The target was a heavy metal-responsive transcriptional regulator from an unclassified Synechococcus, or possibly one domain of it: MKIGALAGRSGLPVKTLRYYEDLGLLPAVGRSEGGYRLFGEESLRRLEFIRRLKSLGLTLDDIQECLAVHDAGELPCVDIQRQLQRQIDLVDERLRELRLFRRELQSLLQNWQSDPAPNTAVICPNLNV

The starting binder was a nanobody: QVQLVESGGGLVQAGGSLRLSCAASGRGVSRYAMGWFRQAPGKERDIVAAITGRSGLTYYADSVKGRFTISRDNAKNTVYLQMNSLKPEDTAVYYCNALPDDNPDADDVYSWGQGTQVTVSS

In silico complex, binder last:
Amino acid sequence: MKIGALAGRSGLPVKTLRYYEDLGLLPAVGRSEGGYRLFGEESLRRLEFIRRLKSLGLTLDDIQECLAVHDAGELPCVDIQRQLQRQIDLVDERLRELRLFRRELQSLLQNWQSDPAPNTAVICPNLNV
Amino acid sequence: QVQLVESGGGLVQAGGSLRLSCAASGRGVSRYAMGWFRQAPGKERDIVAAITGRSGLTYYADSVKGRFTISRDNAKNTVYLQMNSLKPEDTAVYYCNALPDDNPDADDVYSWGQGTQVTVSS
């Protein structure tokens, strides 16, 4: 099928499909006699794979690496597992940072003076700014 | 979250060259794909070129393939667009931005900077 038909069946804009093709994620399976790129049912399965991994936070760089393993005739499951662990680690780091930020806010409020001495060098004496 | 400063625009004769720069800052900006967009008077903003964060995979709109080159300096968090063989139809305001969800659609971008004007005279 041509890229327009693939867009209709996948629900993705033609621009998005061309973007994926140029990045190496969506290879054409052949060309028509008019020179148009052709795609098949495997192209639809690749697009579903891309959509699912994007929903899990993987970049197109990460997904391209997984598809390269698949295209070499191997199962990409170990590579996907590694990428999912990286996502968990990133989430855990953000959670730790959010907990530290929450403690900072609590500490500011613990020492908060409801009627602080004025300081003409700052707008809020409690924040010293 | 991502702050962007475009520069390098100007007036150039047809057939000439310009190099645009996009200085990006913000947490994790080096991981995301970056793109150059352009908007000519009376037209919608559309993607010109894109480059991925880690692998440096590139995309070009058909109208600029072979003439424009996107590149990235990870140490400076700067993205460049080398524009060669410029045509009057390349006249536009050029904008850079991160691609949300690695999507090249300008409608998915949350905010735009001032851009940089490129004018190509015949």

The site was mostly helical. On one side, the target's Y19 and L23 offered greasy surface among the charged K15, R18 and D22. On the other lay its K54, L60 and Q64, with an acidic cluster of D61, D62 and E65. The nanobody met these through its CDR2 and CDR3 loops and a few framework charges. Residues are numbered sequentially along each chain, without an antibody numbering scheme.

All structures and binding effects here were computed, and none were measured. Each step made substitutions in the best design so far, the baseline, and was compared with it.

The first step changed L to V at position 57 and T to Q at position 58, both in CDR2. The sequence containing them was predicted to bind more loosely. The binder's L57 had rested against the target's L23 and Q64, while T58 only grazed D22 and L23. Valine may have been too short to do leucine's job, but the variant had no reliable modelled placement, and the two effects could not be separated.

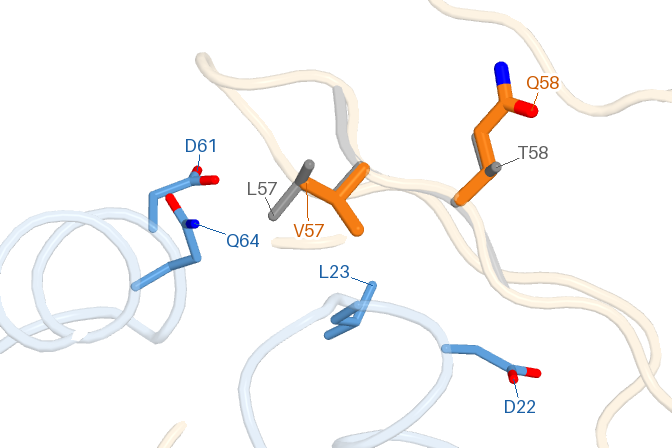
L to V at 57 and T to Q at 58, overlaid on the baseline pose near target D22, L23 and Q64, with old side chains gray, new ones orange and target residues blue. Throughout, dashed lines are the polar contacts of just the one model drawn; a bond that most other predictions lack is treated as absent in the text.

Next came L to Q at position 57 alone. Basically, it pushed predicted binding downward. The new contacts were uncertain, but a polar amide is a plausible mismatch for the target's hydrophobic L23, which leucine had covered.

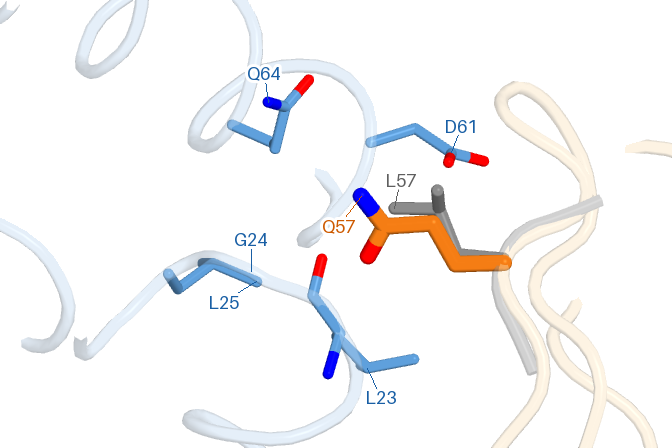
L to Q at 57, overlaid on the baseline pose near target L23, D61 and Q64.

The following step paired L to P at position 57 with P to T at position 104, in CDR3. Here the substitutions lowered predicted binding. The binder's P104 had leaned on the target's K15 and Y19, so both loops gave up a nonpolar packing residue at once. Either change could have been responsible, and no dependable structure emerged to decide between them.

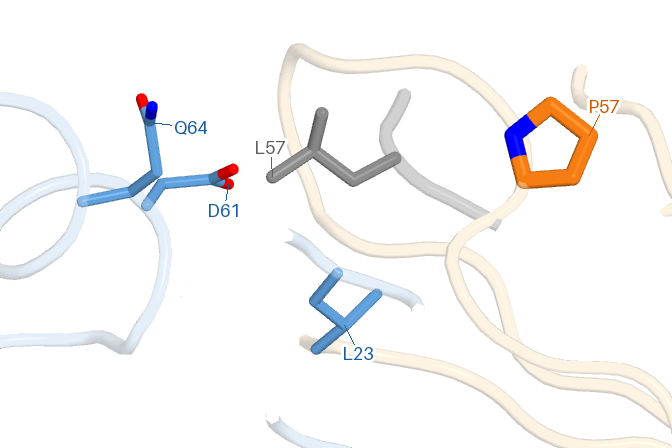
L to P at 57, overlaid on the baseline pose near target L23, D61 and Q64.

On the matter of D to G at position 102, in CDR3, predicted binding was essentially unaffected. The aspartate had packed against the target's L60 and hydrogen-bonded to its backbone. Glycine instead used its own backbone to bond to the target's Y19. Nearby, the binder's D101 gained a salt bridge to target K54, and N103 gained packing and a hydrogen bond with target Y20. These gains may have offset the loss, and the baseline kept its aspartate.

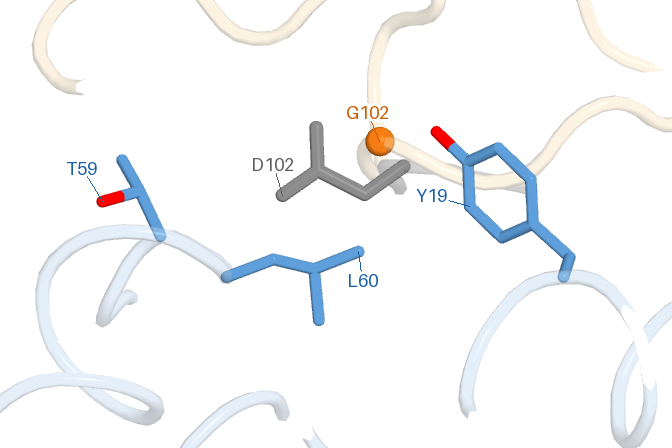
D to G at 102, beside target Y19, T59 and L60.

Two more CDR3 substitutions followed, L to M at position 99 and P to E at position 104. The sequence carrying both was expected to bind more loosely. L99 had only brushed the target's Y19, whereas P104 sat against both Y19 and K15. Glutamate might seem a natural partner for that lysine, but it could also put a charge against the aromatic ring. With two changes and no trustworthy pose, that remained a guess.

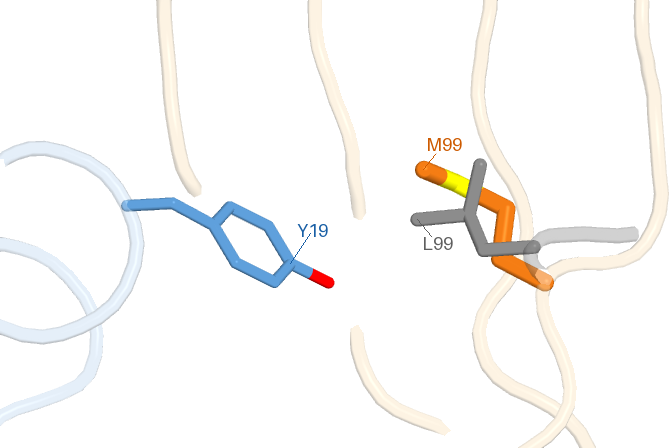
L to M at 99, overlaid on the baseline pose near target Y19.

Then came Y to K at position 59, in CDR2, with D to N at position 102. Together they pushed computed binding downward, and the complex could not be modelled with confidence. The binder's Y59 had lain against the target's Y19 and D22, and D102 against L60. Since position 102 had tolerated glycine, the lost ring was the likelier culprit, though this step did not isolate it.

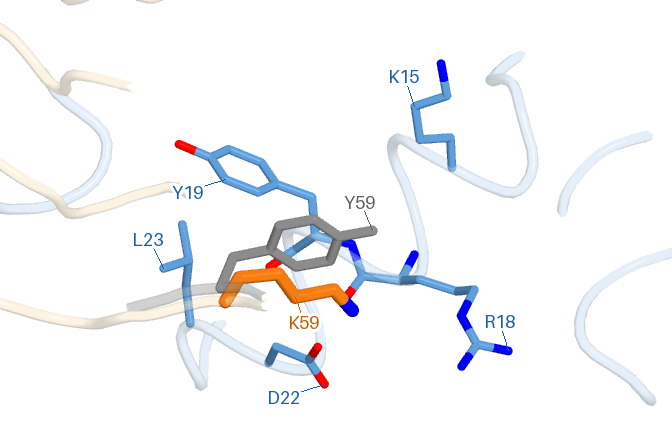
Y to K at 59, overlaid on the baseline pose near target R18, Y19 and D22.

Another step combined A to V at position 50 and L to I at position 57, both in CDR2. Here predicted binding fell. The small A50 had packed on the target's Y19, and L57 on L23 and Q64. Both replacements stayed hydrophobic but branched close to the backbone, so shape may have been the trouble. The variant's own contacts could not be established.

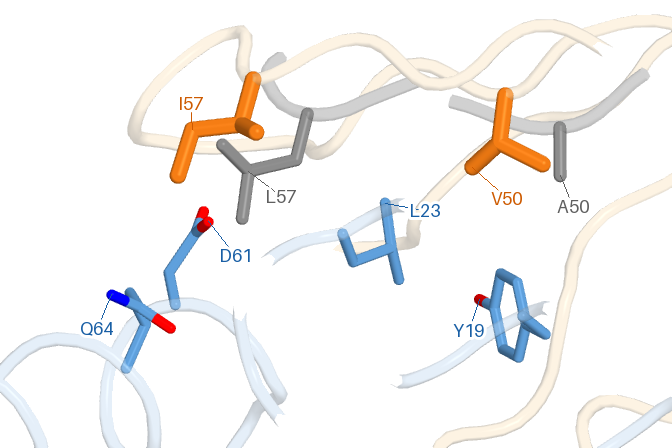
A to V at 50 and L to I at 57, near target Y19, L23 and Q64.

With P to I at position 104 alone, predicted binding improved. Isoleucine touched the same target residues as proline had, K15 and Y19, so new partners did not explain the gain. Its longer hydrocarbon side chain may have fitted better against the tyrosine ring and the nonpolar stem of the lysine. This design became the baseline.

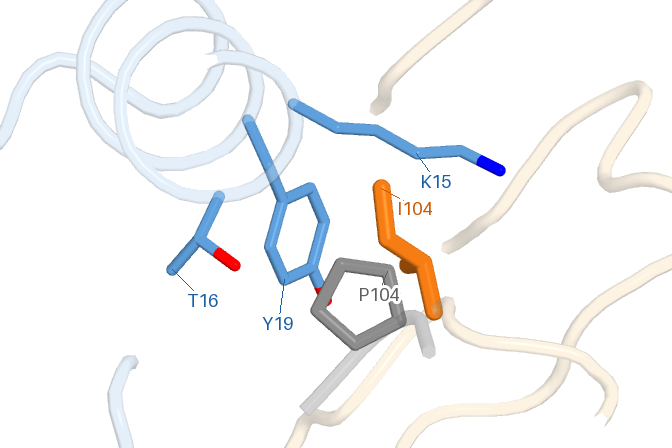
P to I at 104, beside target K15, T16 and Y19.

Back in CDR2, the next step changed T to S at position 52 and G to T at position 56. The resulting sequence was predicted to hold the target more loosely. Serine kept threonine's hydrogen bond to the target's D61 but, lacking its methyl group, lost the packing on L23 and D61. The new T56 bonded to D61, which glycine had hardly reached, and L57 gained contact with target L60. Meanwhile the binder's S55 lost its hydrogen bonds to D61. The rearrangement apparently cost more than it returned.

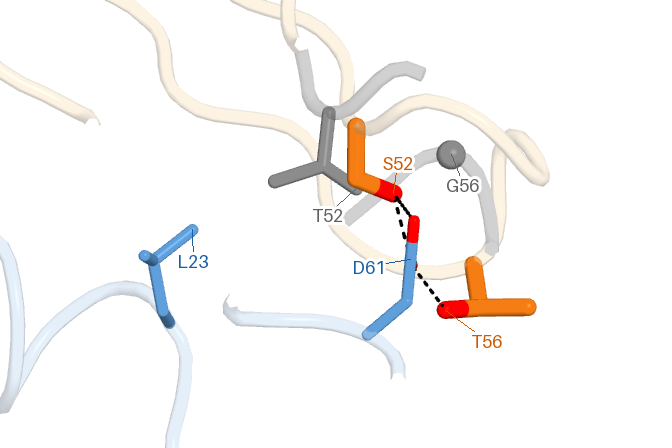
T to S at 52 and G to T at 56, beside target L23 and D61.

Over in CDR1, R to K at position 27 basically moved predicted binding nowhere. Arginine had formed a salt bridge with the target's E97, while lysine made no lasting contact. That outlying bridge seemed to contribute little, and the baseline stayed as it was.

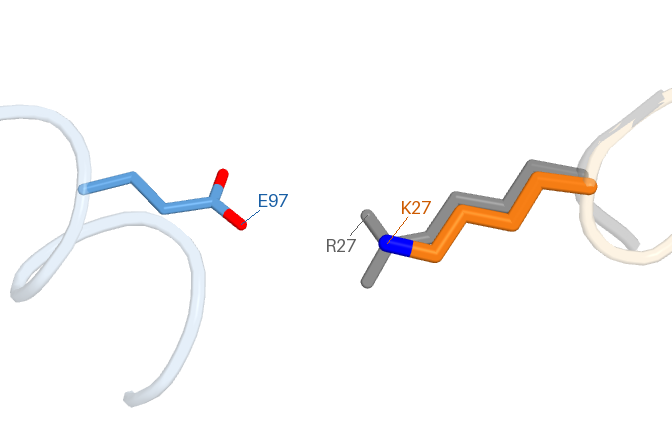
R to K at 27, with target E97.

Then I to V at position 104 lowered predicted binding. Valine still packed on the target's K15 and Y19. Elsewhere, the binder's A50 settled against Y19 and T52 lost its packing on target D61. Valine is one carbon shorter than isoleucine, which suggested that filling this spot mattered beyond simply being hydrophobic. Isoleucine stayed.

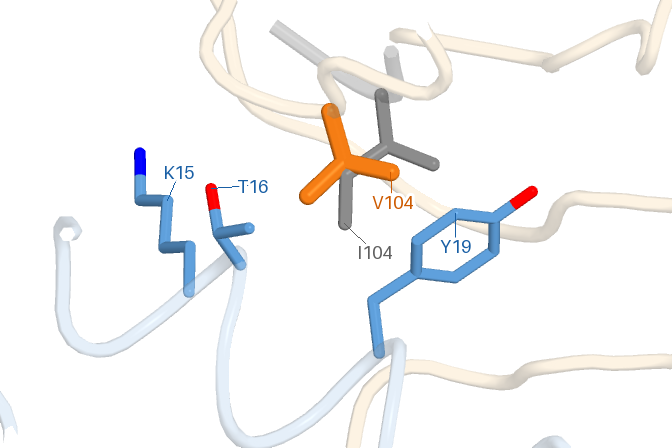
I to V at 104, beside target K15, T16 and Y19.

On the matter of A to K at position 50 with R to I at position 54, both in CDR2, predicted binding suffered badly. The binder's R54 had packed on the target's D61, bonded to it through the backbone, and formed salt bridges with target D62 and E65. Isoleucine could not supply that charge. Lysine, meanwhile, put a long charged chain where alanine had just skimmed target Y19. No reliable pose was found, and either could have done the damage.

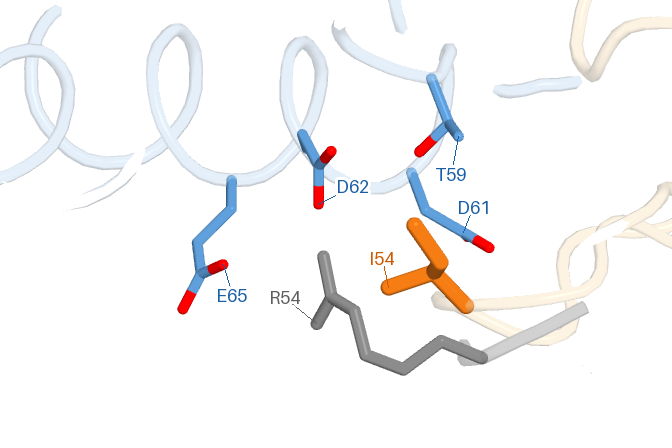
R to I at 54, overlaid on the baseline pose near target D61, D62 and E65.

The next step made R to K at position 54 and L to F at position 57. The sequence containing these was predicted to bind far more loosely, again without a credible placement. Lysine kept the charge but lacked arginine's broad, forked tip for engaging the target's D62 and E65. Phenylalanine may have been too bulky for leucine's place against L23 and Q64. Both substitutions looked conservative, and their shares of the loss were unknown.

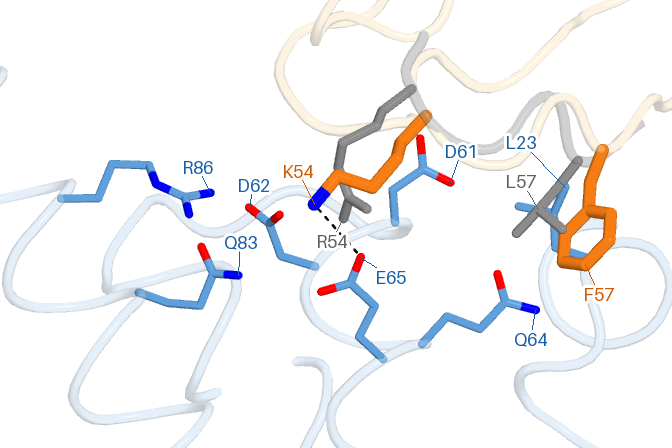
R to K at 54 and L to F at 57, near target L23, D61, D62, Q64 and E65.

Next were S to R at position 55, in CDR2, and D to N at position 101, in CDR3. This pair pushed predicted binding upward. Arginine kept the backbone hydrogen bond to the target's D61, traded serine's side-chain bond for packing on that residue, and reached Q64 with a new hydrogen bond. N101 preserved the backbone bond to target K54. The visible gains were at 55, but both changes also made the binder less negative or more positive, which might suit the acidic cluster. Both entered the baseline.

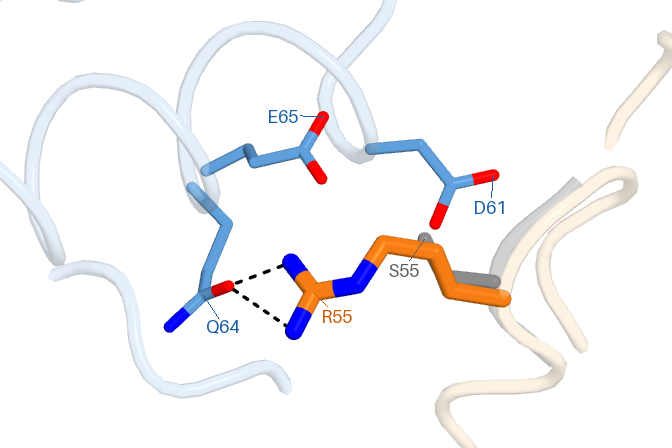
S to R at 55, beside target D61, Q64 and E65.

Then came G to A at position 53, in CDR2, with R to K at position 55. Here predicted binding rose. Alanine lost glycine's backbone hydrogen bond to the target's D61 and scarcely touched it. Lysine retained arginine's contacts with D61 and Q64 and added packing and a salt bridge with target E65, while the binder's Y59 gained contact with target R18. The new bridge was a plausible cause, although alanine could have helped by stiffening the loop. Both were kept.

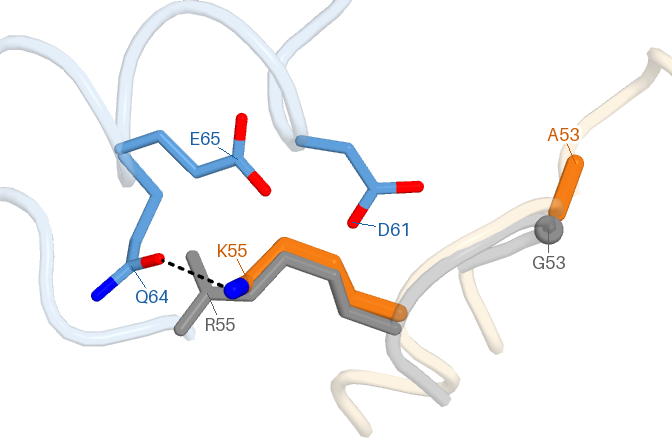
G to A at 53 and R to K at 55, beside target D61, Q64 and E65.

That design was the best overall, carrying A53, K55, N101 and I104. It was predicted to bind far better than the start, with moderate confidence in the modelled interface. Its sequence was: QVQLVESGGGLVQAGGSLRLSCAASGRGVSRYAMGWFRQAPGKERDIVAAITARKGLTYYADSVKGRFTISRDNAKNTVYLQMNSLKPEDTAVYYCNALPNDNIDADDVYSWGQGTQVTVSS

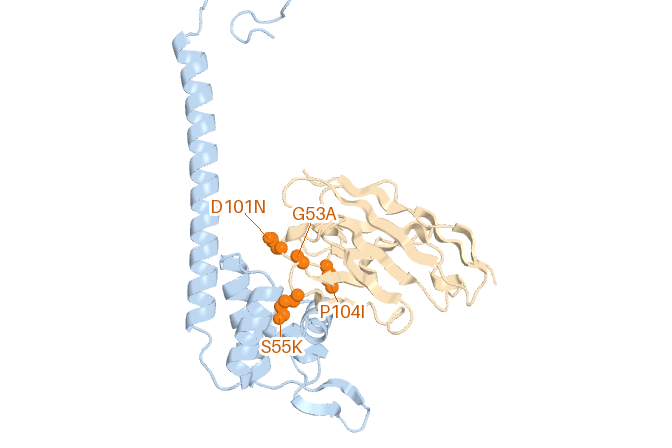
The whole final complex, with the target pale blue, the binder pale orange and the side chains that differ from the start as orange spheres.

For this target, the predictions favor well-fitted nonpolar side chains on the greasy patch and positive charge facing the acidic cluster. Binder position 104 did best with isoleucine against the target's K15 and Y19. Position 57 favored leucine against L23 and Q64: every variant replacing it fared worse, though only glutamine was tested alone. Facing the target's D61, D62 and E65, the favored set was T52 for packing and hydrogen bonding, with R54 and K55 for salt bridges. The binder's Y59 covered target R18, Y19 and D22, supported by untested framework salt bridges from D46, D62 and K65 to target K15, R18 and D22, respectively.

The predictions argue against shortening I104 or making position 57 polar. More tentatively, since these changes came in pairs, they discourage replacing R54 or Y59, trimming T52, or enlarging A50. Positions 27 and 102 looked more forgiving, accepting lysine and glycine, respectively, with little predicted change.